Nanobody design against an anti-sigma factor antagonist

The target was an anti-sigma factor antagonist, with the sequence: MAETEGAAVPERLLITRTTTGDGVSLVVLAGEVDLDGSGRLREVLLASVESAPGTVVDFGEVGFLDSSGINVLISAHRAAESRGVWFRLAAPRDAVERVLRLVGVDALIPCYPSVERALTA

Starting nanobody, numbered sequentially along the chain: QVQLVESGGGLVQPGGRLRLSCAASGFTFPIQAAQWYRQSPGTERELVAAINIERGETDYGDSVKGRFTISRDNAKTTVYLEMNSLKPEDTATYYCSAFINQQFYWGRGTQVTVSS

This is the structural model for those sequences.
């Protein structure tokens, strides 16, 4: 039975979660944050919010962010508020920074120009 | 239940124009911000235009600057995309997304095909 080859699709979003010495969760993203990656990102961010006193999401290697990705960030921020922990964005590049600013998310979720700034805020 | 419905797509010749609409219903809050995205088969979804209605700010993808205009009605329940000087490269499914009461919603998309 012939089946379609090419089922191996490169991951468009890489997610790495590490913990700092202070117990803060650092979630490093690379690639594109859209519908395809939103489910995985949601799971990681909610787990981080549940297990750490604070979360930093590093956008330094993110080239694209759409409304699906933004919904995930808003959901994680709400979960953090509910649990009394903090949630911060860091290092968005020009295109991602513009989207966050234009939709007003930068006024809703604290956003910093670097991971170092987000960790020490 | 909030619903977004895009309309106005179709087949048009190169150099032509179309006006897309994105109508929102089922909510008591105005649209605060909105975006148009597009996607062709086998490609990644890309931002075409965005508007922050509260601040009156707009932004456009580089490939459409000067040709496309995003706007909205006075009631803030419909967002438009005026597309001029259309090119074959503009062929795609166009999706509306709108920020309403702290959440983005998506429409189902409308097809635009630019071909002779």
């Amino acid at each position: 039975m012939a089946e379609t080859e090419g089922a191996a699709v490169p991951e468009r979003l890489l997610i790495t979660r590490t913990t700092t010495g202070d117990g803060v969760s650092l979630v490093v993203l690379a690639g594109e944050v859209d519908l395809d990656g939103s489910g995985r990102l949601r799971e990681v961010l909610l787990a981080s919010v549940e297990s750490a006193p604070g979360t930093v999401v590093d956008f330094g290697e993110v080239g694209f962010l759409d409304s699906s990705g933004i919904n995930v960030l808003i959901s994680a921020h709400r979960a953090a508020e509910s649990r009394g922990v903090w949630f911060r964005l860091a290092a968005p590049r020009d295109a991602v920074e513009r989207v966050l600013r234009l939709v007003g998310v930068d006024a809703l979720i604290p956003c910093y120009p670097s991971v170092e700034r987000a960790l020490t805020a | 239940q909030v619903q977004l419905v895009e309309s106005g797509g179709g087949l048009v010749q190169p150099g032509g124009r179309l006006r897309l609409s994105c109508a929102a219903s089922g909510f008591t809050f105005p649209i605060q911000a909105a975006q148009w995205y597009r996607q062709s088969p086998g490609t990644e979804r890309e931002l075409v235009a965005a508007i922050n209605i509260e601040r009156g700010e707009t932004d456009y993808g580089d490939s459409v600057k000067g040709r496309f205009t995003i706007s909205r009605d006075n009631a803030k329940t419909t967002v438009y995309l005026e597309m001029n000087s259309l090119k074959p490269e503009d062929t795609a499914t166009y999706y509306c997304s709108a920020f309403i009461n702290q959440q983005f919603y998506w429409g189902r998309g409308t097809q635009v095909t630019v071909s002779s």

All structures and binding outcomes here were computed predictions, not laboratory measurements.

The first design made the change N52V in the nanobody's CDR2, where N52 lay against target L102 and hydrogen-bonded to its backbone. This was predicted to destabilize the complex severely, and no reliable binding mode emerged. Valine has no polar group to offer a backbone, so the lost bond was a likely cause.

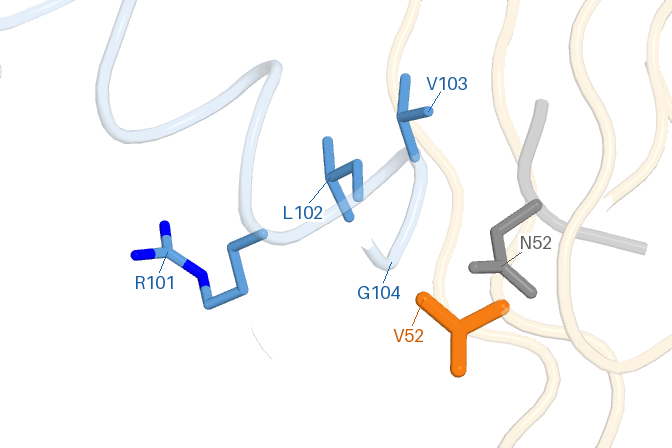
N52V near target R101, L102, V103 and G104, with the old side chain gray, the new one orange and target residues blue. Only one of the repeated predictions is pictured each time, with dashes for its possible hydrogen bonds; the text goes by what most predictions agree on, which may be fewer bonds.

The next design combined T58V in CDR2 with F99H and F104G in CDR3. T58 grazed target L102 and F99 rested on I74, while F104 covered S67, I70 and V103 and made a backbone hydrogen bond to N71. Large destabilization was predicted, with no dependable placement of the binder. Removing two hydrophobic rings plausibly hurt, though no change was isolated.

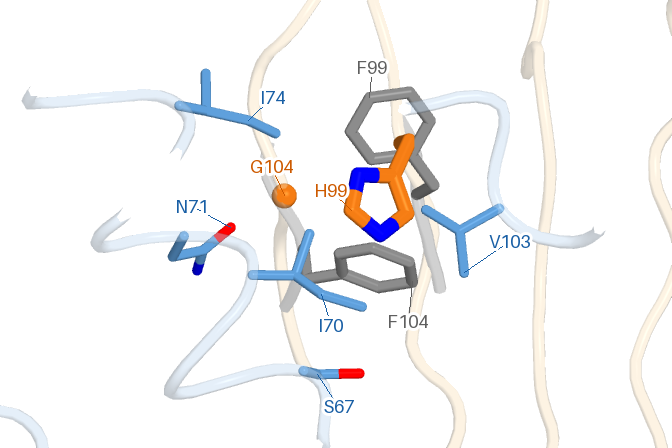
F99H and F104G with target S67, I70, N71, I74 and V103.

Q102W replaced a CDR3 glutamine that hydrogen-bonded to target R78 through both backbone and side chain. It was predicted to destabilize the complex greatly. The tryptophan reached target L108, but the R78 bonds disappeared, as did framework Y37's contact with target D66 and its bond to the S67 backbone. In these surroundings, the new contact apparently did not repay the losses.

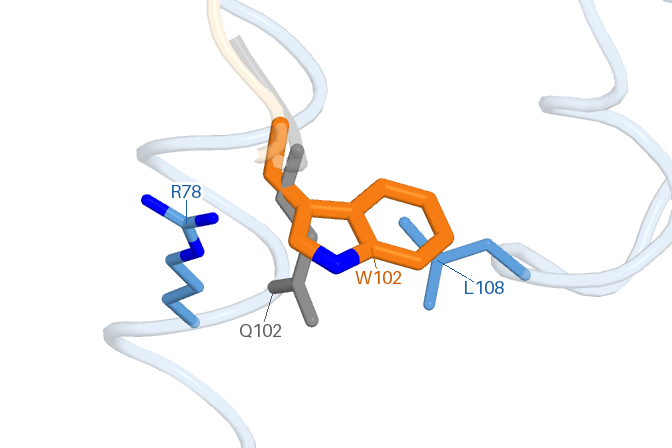
Q102W with target R78 and L108.

Next door, Q103V altered a residue that only brushed target N71 and R78. Predicted stability was essentially unchanged, and the starting nanobody remained the working design. Valine still brushed N71, suggesting that the glutamine had contributed little.

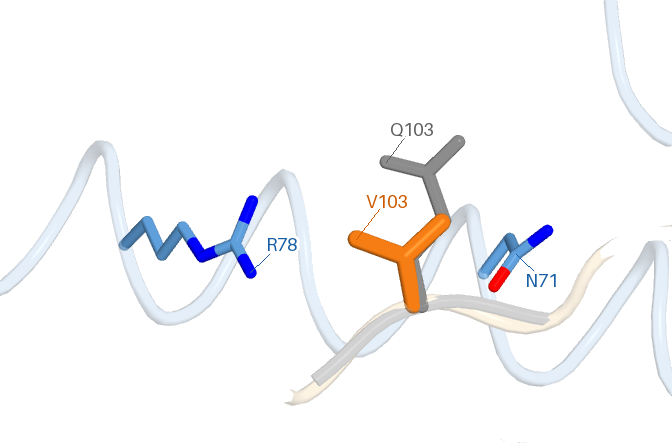
Q103V with target N71 and R78.

I31M changed a CDR1 residue with no consistent target contact. The complex was predicted to be stabilized, and this became the working design. Methionine made no consistent contact either. Elsewhere, framework E44 gained a salt bridge to target R12 and F99 met target V103, while Q102 lost one R78 bond and W106 lost contact with target D66. Any benefit was presumably indirect.

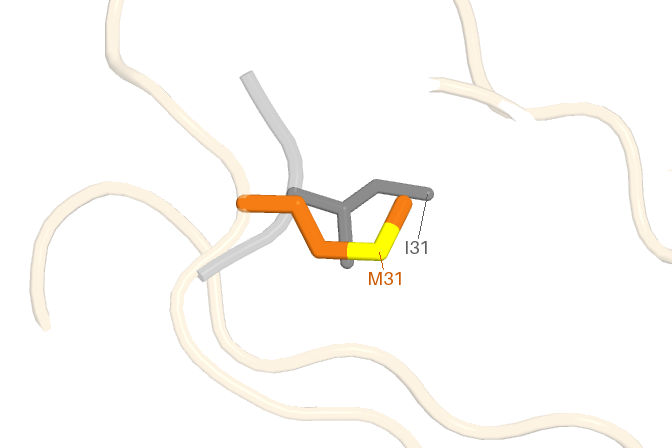
I31M, with no target residue near enough to draw.

Q102W was then tried with M31 present, where Q102 touched target L108 and kept its backbone bond to R78. The prediction was for strong destabilization, without a trustworthy bound structure. The bulky ring may have been hard to accommodate in the loop as it then stood.

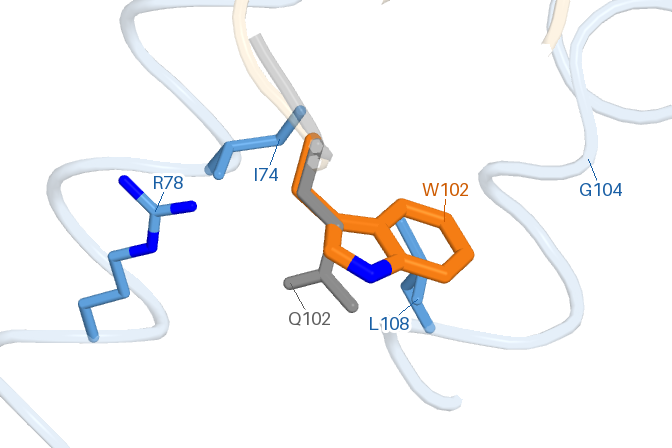
Q102W laid onto the earlier design's pose, with target I74, R78, G104 and L108.

F99M replaced the CDR3 ring that sat against target I74, V103 and L108. Predicted to stabilize the complex, it joined the working design. Methionine made only light contact with target I70, I74, V103 and V105, so the contacts did not explain the gain. A flexible hydrophobic chain may have suited this nonpolar patch better than a rigid ring.

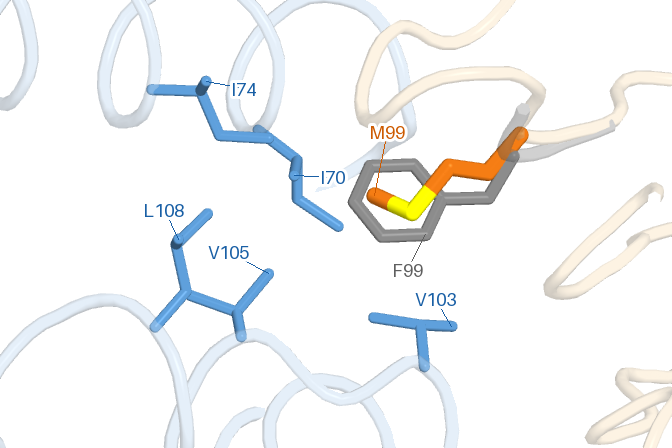
F99M with target I70, I74, V103, V105 and L108.

N101A shortened a CDR3 residue at the fringe of target R78. Neither stabilization nor destabilization was predicted, and the change was not kept. A101 hydrogen-bonded to R78 through its backbone, which requires no particular side chain.

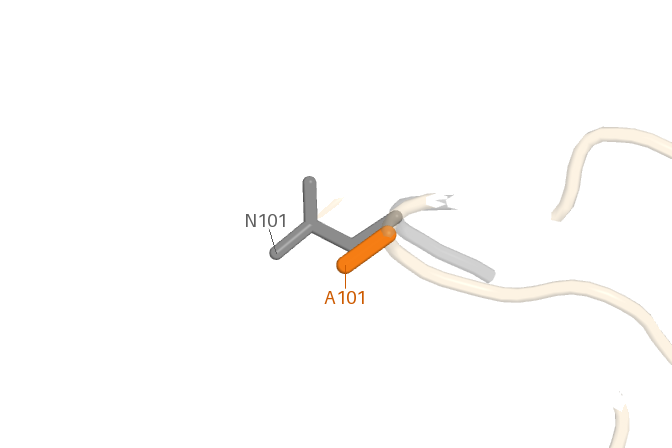
N101A, with no target residue close enough to show.

In CDR2, I51H replaced a residue that just reached target L102. The complex was predicted to be much less stable. Histidine touched L102 just as lightly. Among other shifts, binder R45 gained a salt bridge to target D66, Y37 lost its bond to the target S67 backbone, and Q102 left target L108. Position 51 usually faces a nanobody's core, so a polar ring may have disturbed the loop's support.

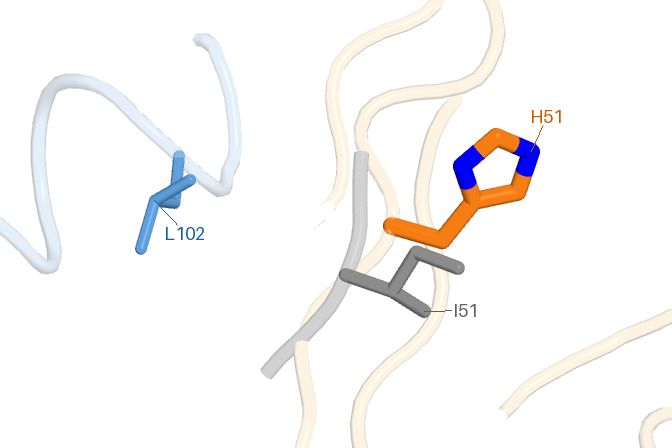
I51H with target L102.

Q103V was revisited with M31 and M99 in place, where Q103 skimmed only target N71. It left predicted stability about the same and was set aside. Valine lightly touched target N71 and R78, consistent with a peripheral position.

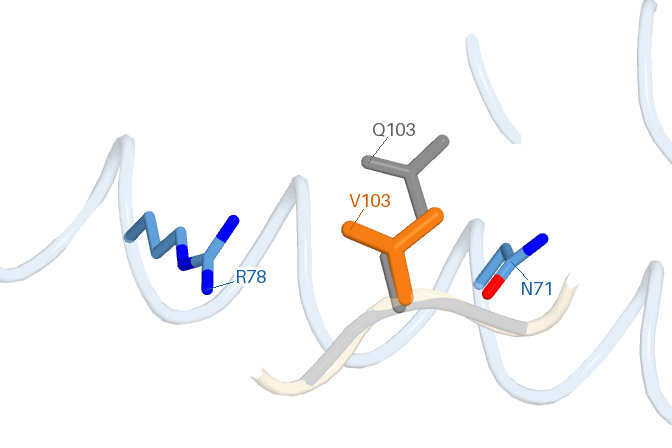
Q103V beside target N71 and R78.

R55E reversed the charge of a CDR2 residue that grazed target R101 and L102. No appreciable effect on the complex was predicted, so the working design stood. Glutamate found no lasting partner, suggesting that charge mattered little here.

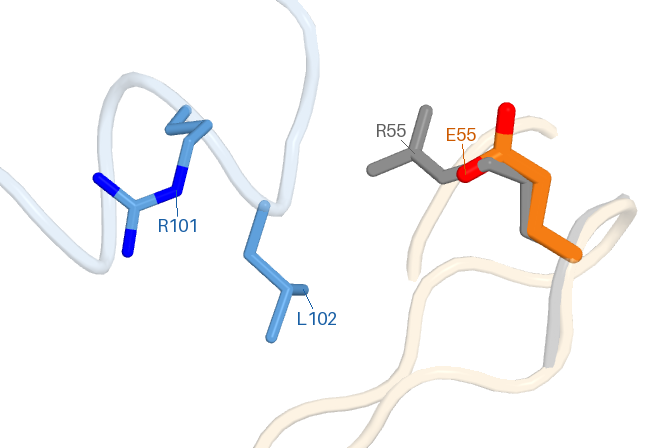
R55E with target R101 and L102.

Another design joined Q35Y, R55Q and F104I. Q35 in CDR1 hydrogen-bonded to target S67, R55 grazed R101 and L102, and F104 still lay on S67, I70 and V103 with its backbone bond to N71. Together the changes were predicted to destabilize the complex sharply, and the binding mode became uncertain. Since position 55 had tolerated charge reversal, crowding at 35 or loss of the ring at 104 seemed likelier causes.

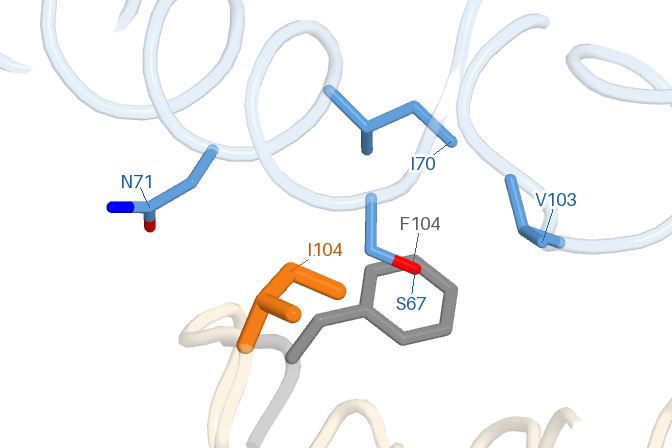
F104I with target S67, I70, N71 and V103.

T58Y, Q103L and F104Q were made together. T58 and Q103 had marginal contacts with target L102 and N71 respectively, and F104 held the same site as before. The predicted result was major destabilization. The binder shifted: Y58 still grazed target L102 and L103 leaned on R78, but Q104 only skimmed I74 and V103. Q35 lost its bond to target S67, and Y37 left F64 and D66. A polar chain may have been a poor substitute for the ring at 104, though the three effects were inseparable.

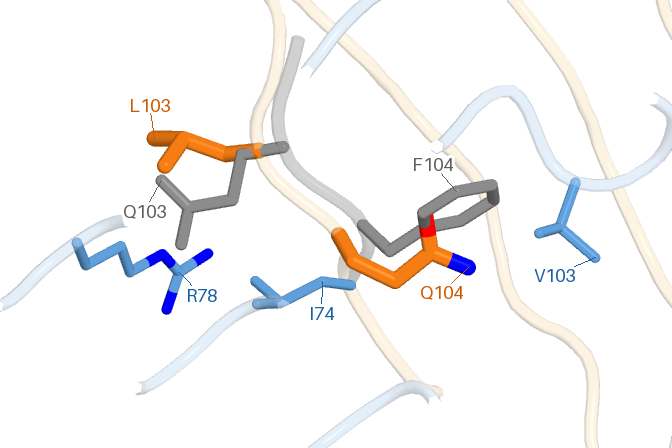
F104Q and Q103L, with the old binder laid onto the new pose, near target I74, R78 and V103.

The following design combined R55K, Q102W and F104Y. R55 lay loosely by target R101 and L102, Q102 bonded to R78 and touched L108, and F104 covered S67, I70 and V103 while bonding to N71. This set was predicted to stabilize the complex and became the working design. K55 had no regular contact, and W102 settled against target I74, G104 and L108. Y104 retained target S67, I70 and the N71 backbone bond, while M99 closed on target V103. Tryptophan had fared badly twice beside binder F99 and F104, so M99 or Y104 may have helped it fit, but no single change could be credited.

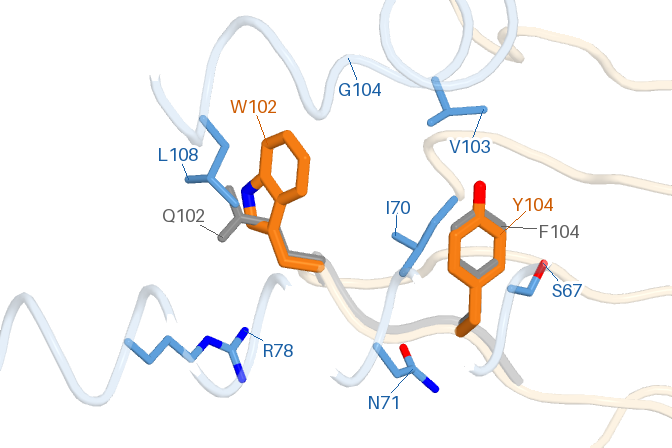
F104Y and Q102W with target S67, I70, N71, R78, V103, G104 and L108.

A33L, D59A and Q103L came next. A33 in CDR1 sat against target V103, D59 in CDR2 formed a salt bridge with R98, and Q103 brushed N71. A steep loss of stability was predicted, with no credible docked arrangement. Crowding at 33 and the missing salt bridge were both plausible reasons.

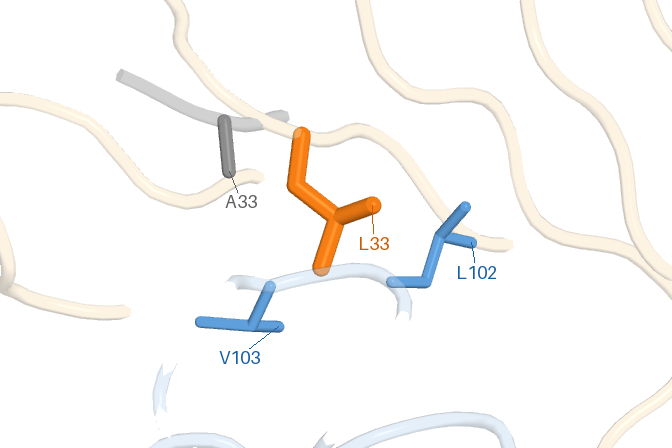
A33L with target L102 and V103.

A33L was also combined with A50L and E57D, at two CDR2 positions in slight contact with target L102, while A33 again rested on target V103. This design was predicted to destabilize the complex heavily and gave no convincing bound structure. Two leucines may have overfilled space suited to alanines, although neither was tested alone.

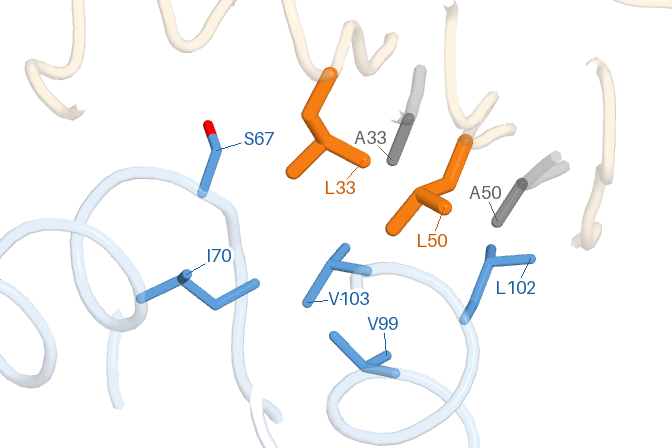
A33L and A50L with target S67, I70, V99, L102 and V103.

Q35Y was then made alone, with Q35 now in light contact with target S67, I70, V99 and V103. The complex was predicted to be far less stable, and the binder could not be placed reliably. Tyrosine was probably too large for this enclosed site, which may also have affected the earlier combination containing it.

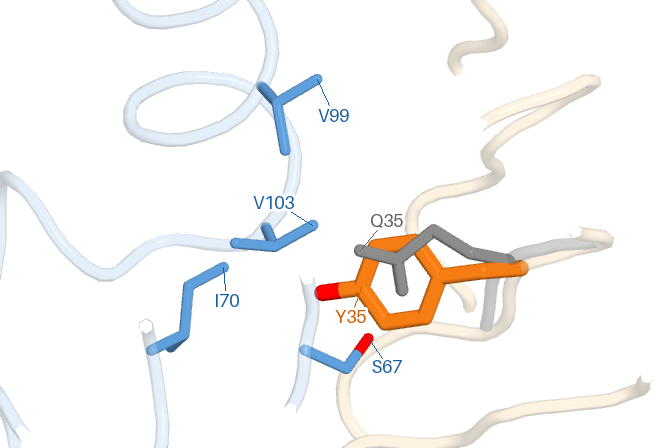
Q35Y laid onto the earlier design's pose, with target S67, I70, V99 and V103.

The best design carried I31M, R55K, F99M, Q102W and F104Y. Its complex was predicted to be much more stable than the starting one, with a confidently modelled interface.

Final sequence: QVQLVESGGGLVQPGGRLRLSCAASGFTFPMQAAQWYRQSPGTERELVAAINIEKGETDYGDSVKGRFTISRDNAKTTVYLEMNSLKPEDTATYYCSAMINWQYYWGRGTQVTVSS

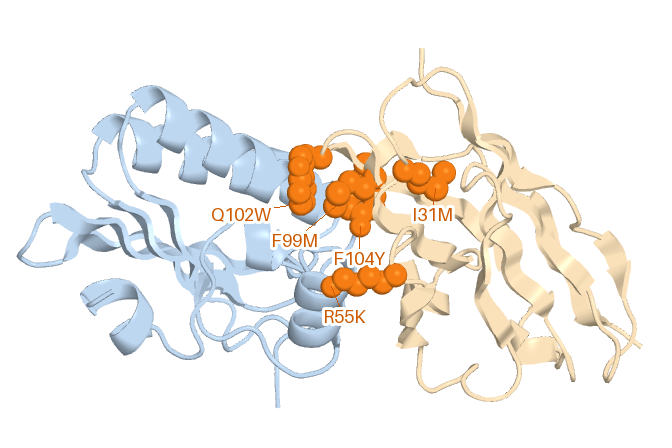
The whole final complex, with the target pale blue, the binder pale orange and side chains differing from the start as orange spheres.

Overall, the predictions favored hydrophobic CDR3 side chains against the target's helices: methionine at 99 on V103, an aromatic ring at 104 on S67 and I70, and tryptophan at 102 on I74 and L108, the last only alongside M99, Y104 and K55. Methionine was also favored at 31, away from the interface. The binder's polar contacts came from N52 to the target L102 backbone, D59 to R98, Y37 and S97 to S67, W106 to S68, and the backbones of 101 and 104 to R78 and N71. Of those side chains, only N52 was tested alone. Positions 55, 101 and 103 tolerated the single changes tried. The predictions argued against valine at 52, histidine at 51 and tyrosine at 35 and, on evidence from combined changes only, against enlarging A33 or A50, removing D59's charge or giving up the ring at 104.